# Substitutions in a nanobody designed against a DUF2917 domain-containing protein

The target is a DUF2917 domain-containing protein from unclassified Caldilineaceae.

Target sequence: MGQEVAIDEKVRVAVRALPAGKIAPRSFVWQGSTHFVIALGRQWVEEVDGVGWRCFLVQTQGQNSFELRWEPVEDEWVLHRGWLVNLV

Starting nanobody, numbered sequentially: EVQLLESGGGEVQPGGSLRLSCAASGFKYNDGDQHWYRQAPGKQREWVSTIFDDDLILYAESVKGRFTISRDNAKNTLYLQMSSLRAEDTAVYYCARFDFDDFEELVWGQGTLVTVKP

The two are predicted to dock like this:
């Protein structure tokens, strides 16, 4: 239940290969820190201006949550938004 | 199908130690990341520690230096060695992991109670 923050930044994401050819985000770098995924939540597809993005809700260490979006044709990741628990 | 069973909880004095175990069935040991969570009475469940499939380990700040996560591939068992226990460590401890075959969220055990006496 963190505070929602709009981000919309390209990020580098380390992915994990899963059984049956599936993938999942493992970690991403944002604002100079590595955020490790400790739980996967809902996944869905979003179409934005004719481009399909595969969306992942993730929980990281420190109990923050994020929405990552993956465009598989260009292999691009965007950190779309976060729910940050310990804002100061 | 897939099941997790925690054990090793009990009553302990402050400063004491306990070792929790989580026996898994229906999973392969290397199918994904494995986690410990805990839930104190009247509180939300909180993350404690994760061991990733490549043996990277993370701990919650509140338990760093006191708890050690490990696993035994031959026994398909996850462990949490707890030392220097404090009253605030009193909680039901849960292990969790993904069942990646079905894209399900975390699979949880039933929990094991750890009570640190005053």
């Amino acid at each position: 239940m963190g505070q929602e923050v709009a981000i919309d930044e390209k990020v580098r994401v380390a992915v994990r290969a899963l059984p049956a050819g599936k993938i999942a985000p493992r970690s991403f770098v944002w604002q100079g820190s590595t955020h490790f995924v400790i739980a996967l939540g809902r996944q869905w597809v979003e179409e934005v201006d004719g481009v399909g993005w595969r969306c992942f809700l993730v929980q990281t260490q420190g109990q923050n949550s994020f929405e990552l979006r993956w465009e598989p044709v260009e292999d691009e990741w965007v950190l779309h938004r976060g729910w940050l628990v310990n804002l100061v | 199908e897939v099941q997790l069973l925690e054990s090793g909880g009990g009553e302990v004095q402050p400063g004491g130690s306990l070792r929790l175990s989580c026996a898994a069935s229906g999973f392969k040991y290397n199918d994904g990341d494995q986690h410990w969570y805990r839930q104190a009475p009247g509180k939300q469940r909180e993350w404690v520690s994760t061991i990733f499939d490549d043996d990277l380990i993370l701990y919650a700040e509140s338990v760093k230096g006191r708890f050690t996560i490990s696993r035994d591939n031959a026994k398909n068992t996850l462990y949490l060695q707890m030392s220097s226990l404090r009253a605030e460590d009193t909680a039901v401890y849960y292990c969790a992991r993904f069942d990646f075959d079905d894209f399900e969220e975390l699979v949880w055990g039933q929990g094991t109670l750890v009570t640190v006496k005053p």

All structures and binding effects described here, however plausible, are computed rather than measured.

## Variant 1: Asn29 and Tyr32

The binder receives asparagine in place of Tyr29 and tyrosine in place of Gly32, two CDR1 positions without steady target contacts. Predicted binding is improved, and this variant becomes the parent sequence. Neither new residue engages the target, so any effect is probably indirect. Elsewhere, binder Trp47 gains packing and a backbone hydrogen bond with target Gln63, while binder Phe103 leaves target Lys22.

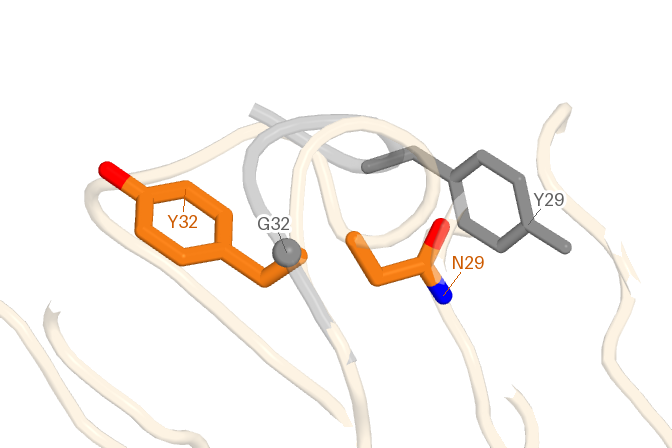
Asn29 and Tyr32 (orange) overlaid with the old residues (gray), with no target residue (blue in other close-ups) near enough to draw. These views use one predicted model apiece and draw its polar contacts as dashes; the text goes by what most predictions agree on, which may be fewer bonds.

## Variant 2: Trp54 and Leu100

This variant has tryptophan in place of Asp54, which forms a salt bridge with target Arg26, and leucine in place of Phe100, which lies against target Arg16 and Leu18. Predicted binding is essentially unchanged, and the parent sequence stays. Leu100 keeps only the Leu18 contact. Trp54 rests on target Arg26 and Phe36, perhaps offsetting the lost salt bridge.

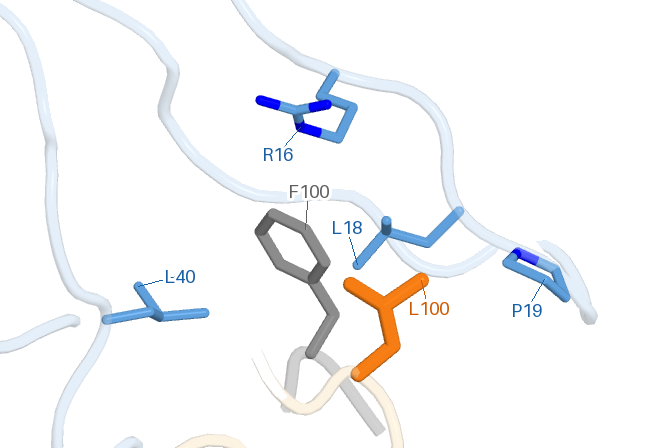
Leucine in place of Phe100, with target Arg16, Leu18, Pro19 and Leu40.

## Variant 3: Glu54 and Ile56

CDR2 takes glutamate in place of Asp54, the partner of target Arg26, and isoleucine in place of Leu56, which touches target Phe36. The pair is predicted to impair binding and is dropped. No reliable complex emerges. Both substitutions preserve chemical character, so side-chain length or branching may matter here.

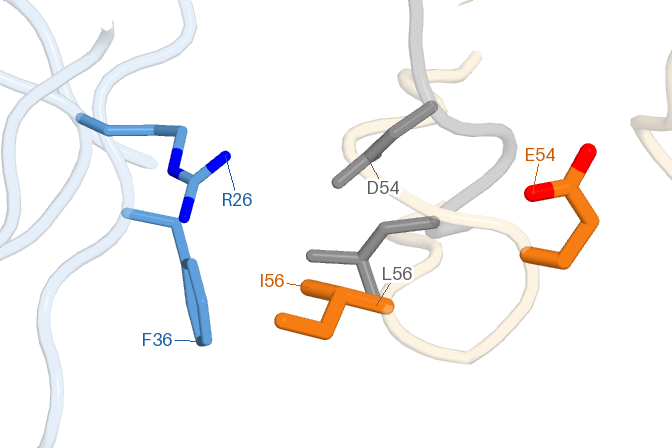
Binder substitutions Glu54 and Ile56, with target Arg26 and Phe36.

## Variant 4: Tyr98 and Leu103

CDR3 takes tyrosine in place of Phe98, which contacts target Ala39 and Leu40, and leucine in place of Phe103, which contacts target Leu40 and Gln43. Predicted binding is about the same, and neither is kept. Tyr98 adds a hydrogen bond to the Leu40 backbone, whereas Leu103 only grazes Gln43, so gain and loss may cancel.

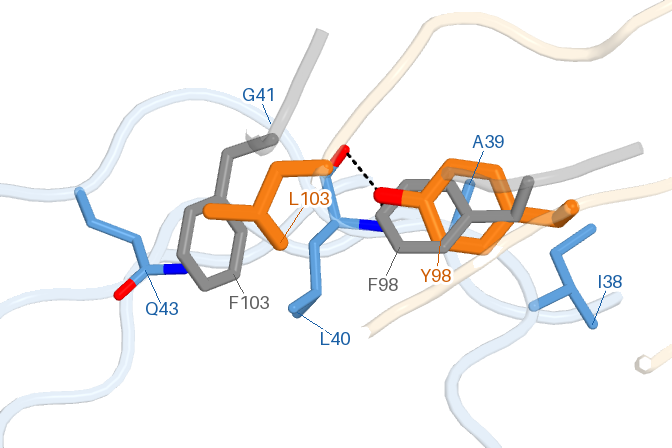
Binder substitutions Tyr98 and Leu103, with target Ala39, Leu40 and Gln43.

## Variant 5: Trp98 and Ile103

The same positions, both beside target Leu40, receive tryptophan in place of Phe98 and isoleucine in place of Phe103. The variant is comparable by the score and is not adopted. Trp98 meets target Val37 and Leu40, and Ile103 retains target Leu40 and Gln43, suggesting tolerance for other bulky hydrophobic residues.

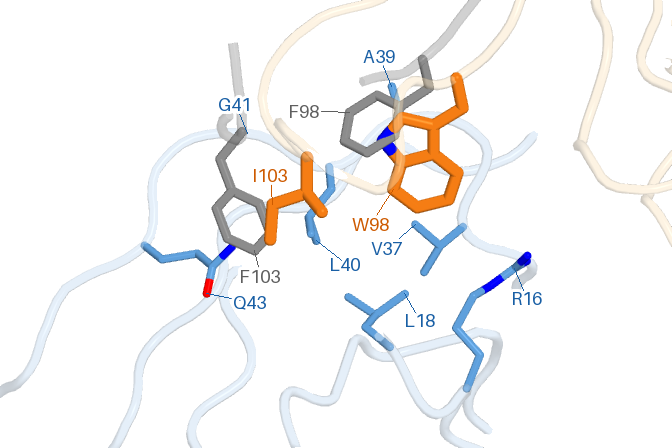
Binder substitutions Trp98 and Ile103, with target Val37, Leu40 and Gln43.

## Variant 6: Asp30 and Asn106

The binder has aspartate in place of Asn30, which lacks a steady contact, and asparagine in place of Leu106, which brushes target Ala39. Predicted binding is stronger, and both enter the parent sequence. Neither steadily touches the target, but binder Asp101 gains a salt bridge with target Lys22, while contacts with target Gln63 and Leu40 are lost. Added negative charge may suit this basic surface.

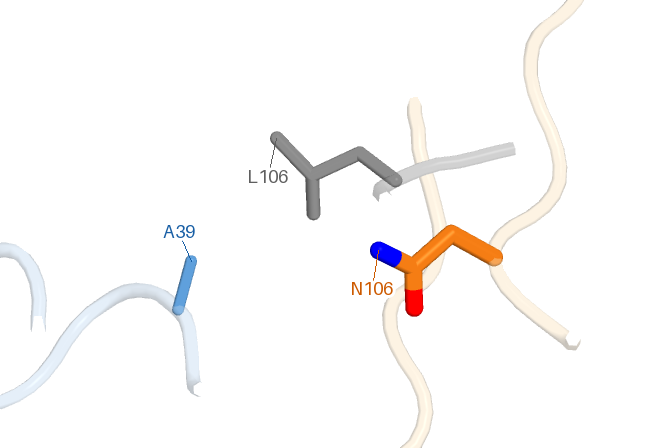
Asparagine in place of Leu106, with target Ala39.

## Variant 7: Tyr52 and Tyr98

Tyrosine stands in place of both Phe52, which leans on target Arg26, and Phe98, which touches target Ala39. Predicted binding is much weaker, and both are discarded. The two contacts persist, and Tyr52 adds a hydrogen bond to the backbone of target Val37, so the contacts do not explain the decline.

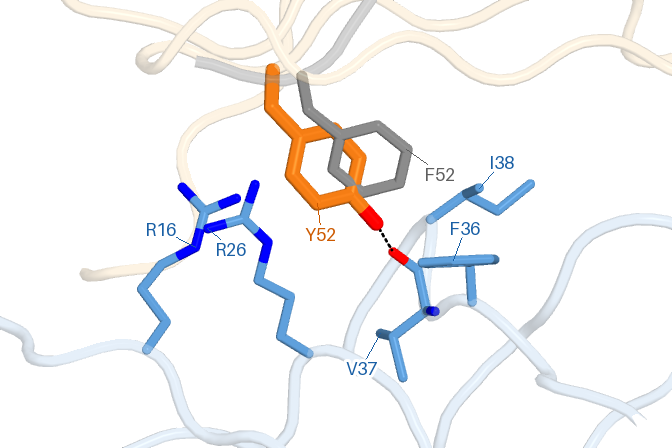
Tyrosine in place of Phe52, with target Arg26, Phe36 and Val37.

## Variant 8: Ser54 and Val98

Serine in place of Asp54 and valine in place of Phe98 alter the partners of target Arg26 and Ala39, respectively. The variant is inferior by the score and is set aside. Ser54 scarcely reaches Arg26 and Val98 loses steady contact. Binder Asp53 picks up a salt bridge with Arg26, apparently too little compensation.

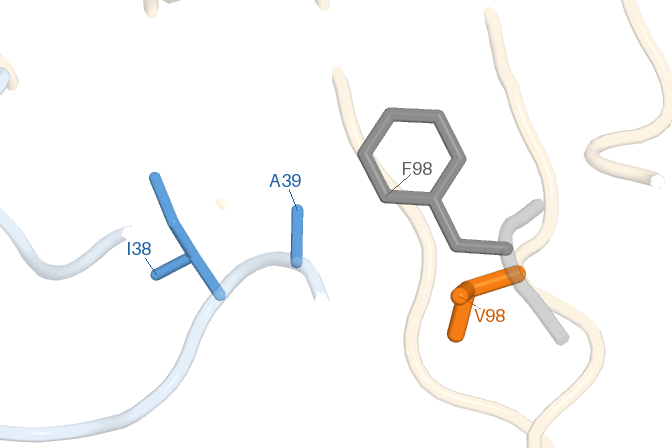
Valine in place of Phe98, with target Ile38 and Ala39.

## Variant 9: Ser33 and Ser53

The binder carries serine in place of both Asp33 and Asp53, each salt-bridged to target Arg16. This is predicted to diminish binding greatly, and the parent sequence stands. The binder cannot be placed reliably, plausibly because Arg16 loses both acidic partners.

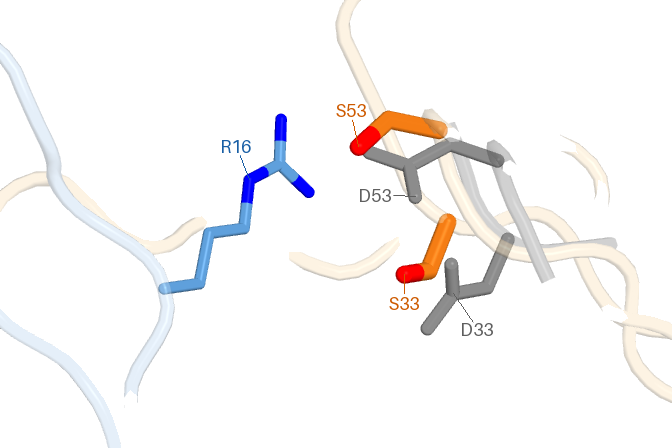
Binder substitutions Ser33 and Ser53, with target Arg16.

## Variant 10: Lys33 and Phe54

Lysine in place of Asp33 and phenylalanine in place of Asp54 change residues paired with target Arg16 and Arg26, respectively. Predicted binding is sharply reduced, and neither is retained. The binding geometry is uncertain, but neither residue can pair ionically with arginine, and lysine may repel Arg16.

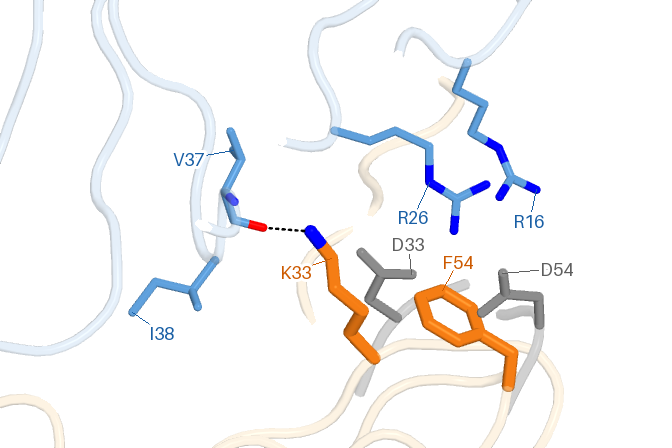
Binder substitutions Lys33 and Phe54, with target Arg16 and Arg26.

## Variant 11: Gln33 and Asn103

This variant has glutamine in place of Asp33, a partner of target Arg16, and asparagine in place of Phe103, which covers target Gly41. Predicted binding is weaker, and the pair is dropped. Gln33 hydrogen-bonds to target Arg16 and the Ile38 backbone, while Asn103 disengages. Neutral hydrogen bonds seem not to repay the combined loss of charge and packing.

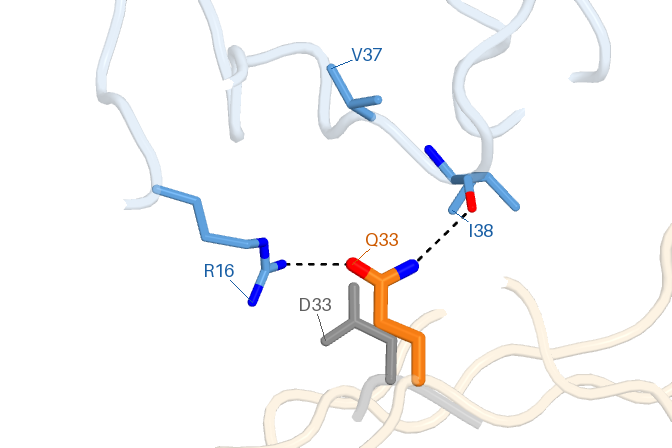
Glutamine in place of Asp33, with target Arg16, Val37 and Ile38.

## Variant 12: Met56 and Ser58

CDR2 receives methionine in place of Leu56 and serine in place of Leu58. Both leucines sit against target Phe36. The variant is far inferior by the score and is not kept. No dependable arrangement is found, possibly because small, polar serine and flexible methionine cover the aromatic ring poorly.

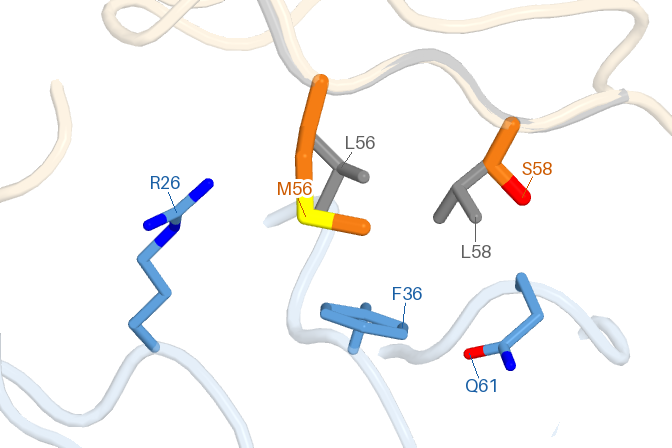
Binder substitutions Met56 and Ser58 laid onto the parent pose, with target Arg26, Phe36 and Gln61.

## Variant 13: Leu50 and Tyr54

The binder takes leucine in place of Thr50, which grazes target Ile38, and tyrosine in place of Asp54, which pairs with target Arg26. Together they are predicted to impair binding severely and are discarded. Leu50 presses against Ile38 and Tyr54 against Arg26, which loses its contact with binder Phe52. Since variant 2 tolerates losing the same salt bridge, that loss alone is an unlikely explanation, and bulk at position 50 may contribute.

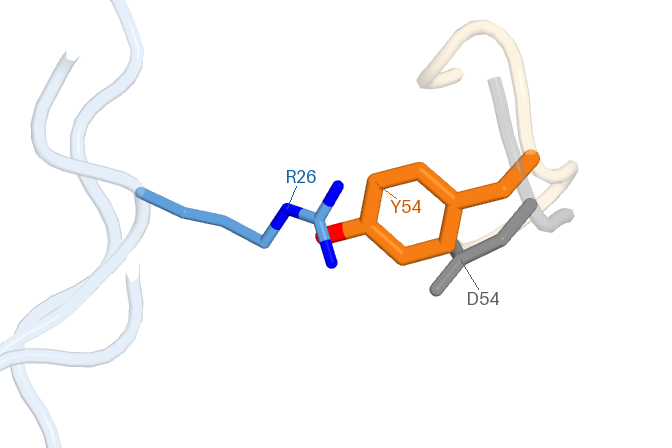
Tyrosine in place of Asp54, with target Arg26.

## Variant 14: Tyr98 and Tyr100

Tyrosine stands in place of both Phe98, beside target Ala39, and Phe100, against target Arg16, Leu18 and Leu40. Predicted binding is reduced, leaving the parent sequence as it is. These contacts all survive, and Tyr98 also reaches target Ile38. The contacts offer no clear cause, though burying hydroxyl groups may be costly.

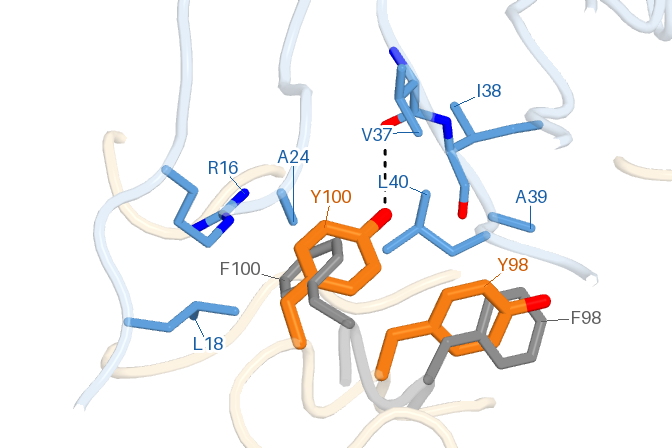
Binder substitutions Tyr98 and Tyr100, with target Arg16, Leu18, Ile38, Ala39 and Leu40.

## Variant 15: Asn53 and Asp100

The binder has asparagine in place of Asp53, salt-bridged to target Arg16, and aspartate in place of Phe100, which touches target Arg16, Leu18 and Leu40. The pair is predicted to diminish binding and is not adopted. Asp100 bridges to Arg16 and keeps Leu18, while Asn53 hardly reaches Arg16. Relocating the charge probably sacrifices useful hydrophobic packing.

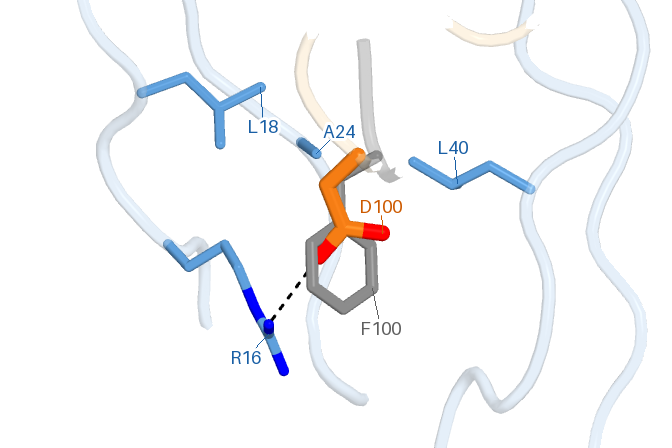
Aspartate in place of Phe100, with target Arg16, Leu18 and Leu40.

## Variant 16: Gly55 and Phe101

This variant has glycine in place of Asp55, which makes no steady contact, and phenylalanine in place of Asp101, salt-bridged to target Lys22. The pair is predicted to boost binding and joins the parent sequence. Phe101 nestles among target Leu18, Lys22, Ile23 and Gln43, making a backbone hydrogen bond to Gln43, and binder Trp47 regains its bond to target Gln63. Burying the ring plausibly outweighs the salt bridge, although Gly55, still without contacts, may help the CDR2 turn.

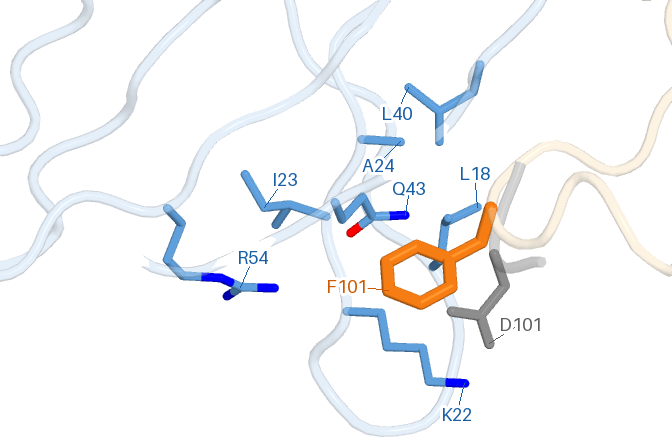
Phenylalanine in place of Asp101, with target Leu18, Lys22, Ile23 and Gln43.

## Variant 17: Tyr33 and Val100

The binder takes tyrosine in place of Asp33, paired with target Arg16, and valine in place of Phe100, against target Arg16 and Leu18. Predicted binding is weaker, and neither is kept. Tyr33 meets target Ile38 and Val100 meets target Leu40. Both thus leave Arg16, a likely source of the decline.

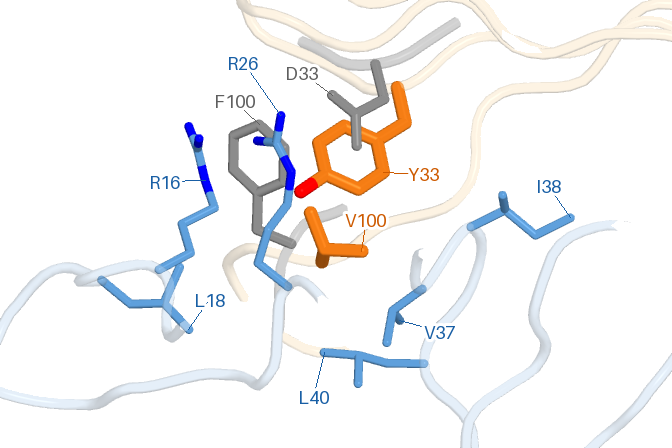
Binder substitutions Tyr33 and Val100, with target Arg16, Leu18, Ile38 and Leu40.

## Variant 18: Arg52 and Met101

Arginine stands in place of Phe52, which touches target Arg26, Phe36 and Ile38, and methionine in place of Phe101, which touches target Leu18, Lys22, Ile23 and Gln43. The variant is inferior by the score and is dropped. Met101 keeps only Leu18. Arg52 hydrogen-bonds to the target backbone at Arg26 and Val37 but sits near the positive charge of Arg26, and the surrounding salt bridges rearrange. Repulsion and lost packing may both contribute.

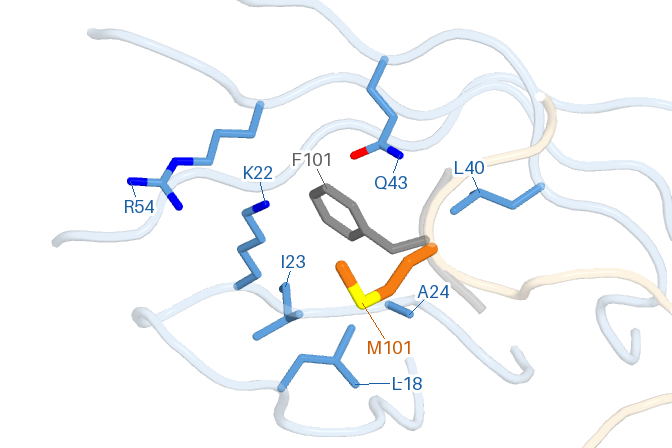
Methionine in place of Phe101, with target Leu18, Lys22, Ile23 and Gln43.

## Variant 19: Leu33 and Ile101

The binder carries leucine in place of Asp33, paired with target Arg16, and isoleucine in place of Phe101, lodged between target Leu18 and Gln43. Predicted binding is reduced, and the parent sequence stays. Leu33 touches target Ile38 and Ile101 only target Pro19, apparently poor replacements for the salt bridge and ring contacts.

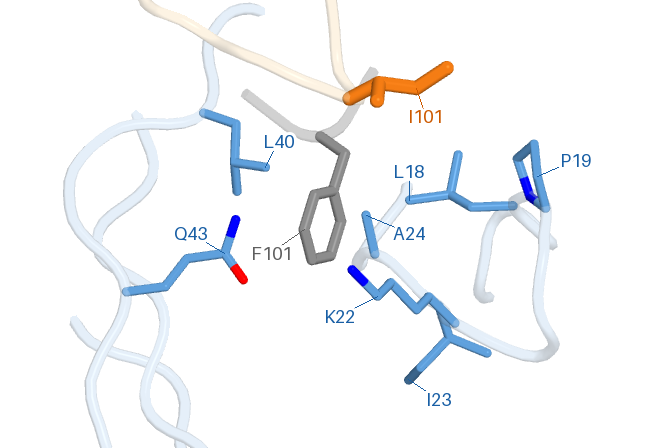
Isoleucine in place of Phe101, with target Leu18, Pro19, Lys22 and Gln43.

## Final design and what the predictions favor

Variant 16 is the best overall, with far stronger predicted binding than the start. It carries Asn29, Asp30, Tyr32, Gly55, Phe101 and Asn106.

Final sequence: EVQLLESGGGEVQPGGSLRLSCAASGFKNDDYDQHWYRQAPGKQREWVSTIFDDGLILYAESVKGRFTISRDNAKNTLYLQMSSLRAEDTAVYYCARFDFFDFEENVWGQGTLVTVKP

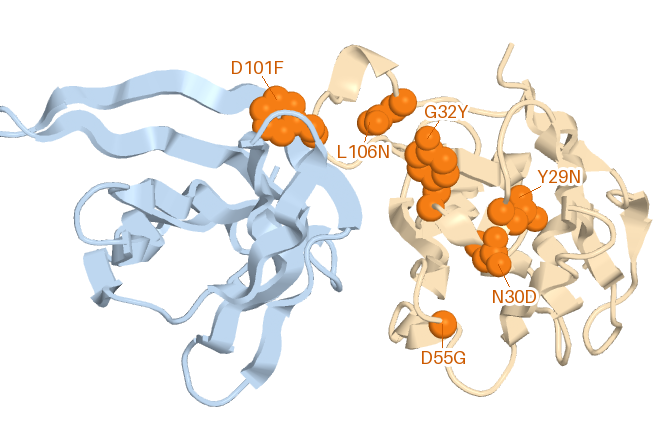
The final complex, with the target pale blue, the binder pale orange and side chains that differ from the start as orange spheres.

Because every variant pairs two substitutions, individual roles remain inferences. The predictions favor binder aspartates at positions 33 and 53 facing target Arg16, and at 54 facing target Arg26, where tryptophan is tolerated in one pairing. They also favor hydrophobic cover for target Phe36 and Ile38: binder Leu56 and Leu58 meet the former, His35, Trp47 and Thr50 the latter, and Phe52 both. In CDR3, binder Phe100 and Phe101 occupy the patch around target Leu18, while binder Phe98 and Phe103 follow the target strand from Ala39 to Arg42 and appear more open to other large nonpolar residues.

The predictions disfavor neutralizing or reversing the charges that face target Arg16, placing a positive charge beside target Arg26, and trading the binder's contacting rings and leucines for small or polar residues. An extra hydrogen bond is no assurance of stronger predicted binding.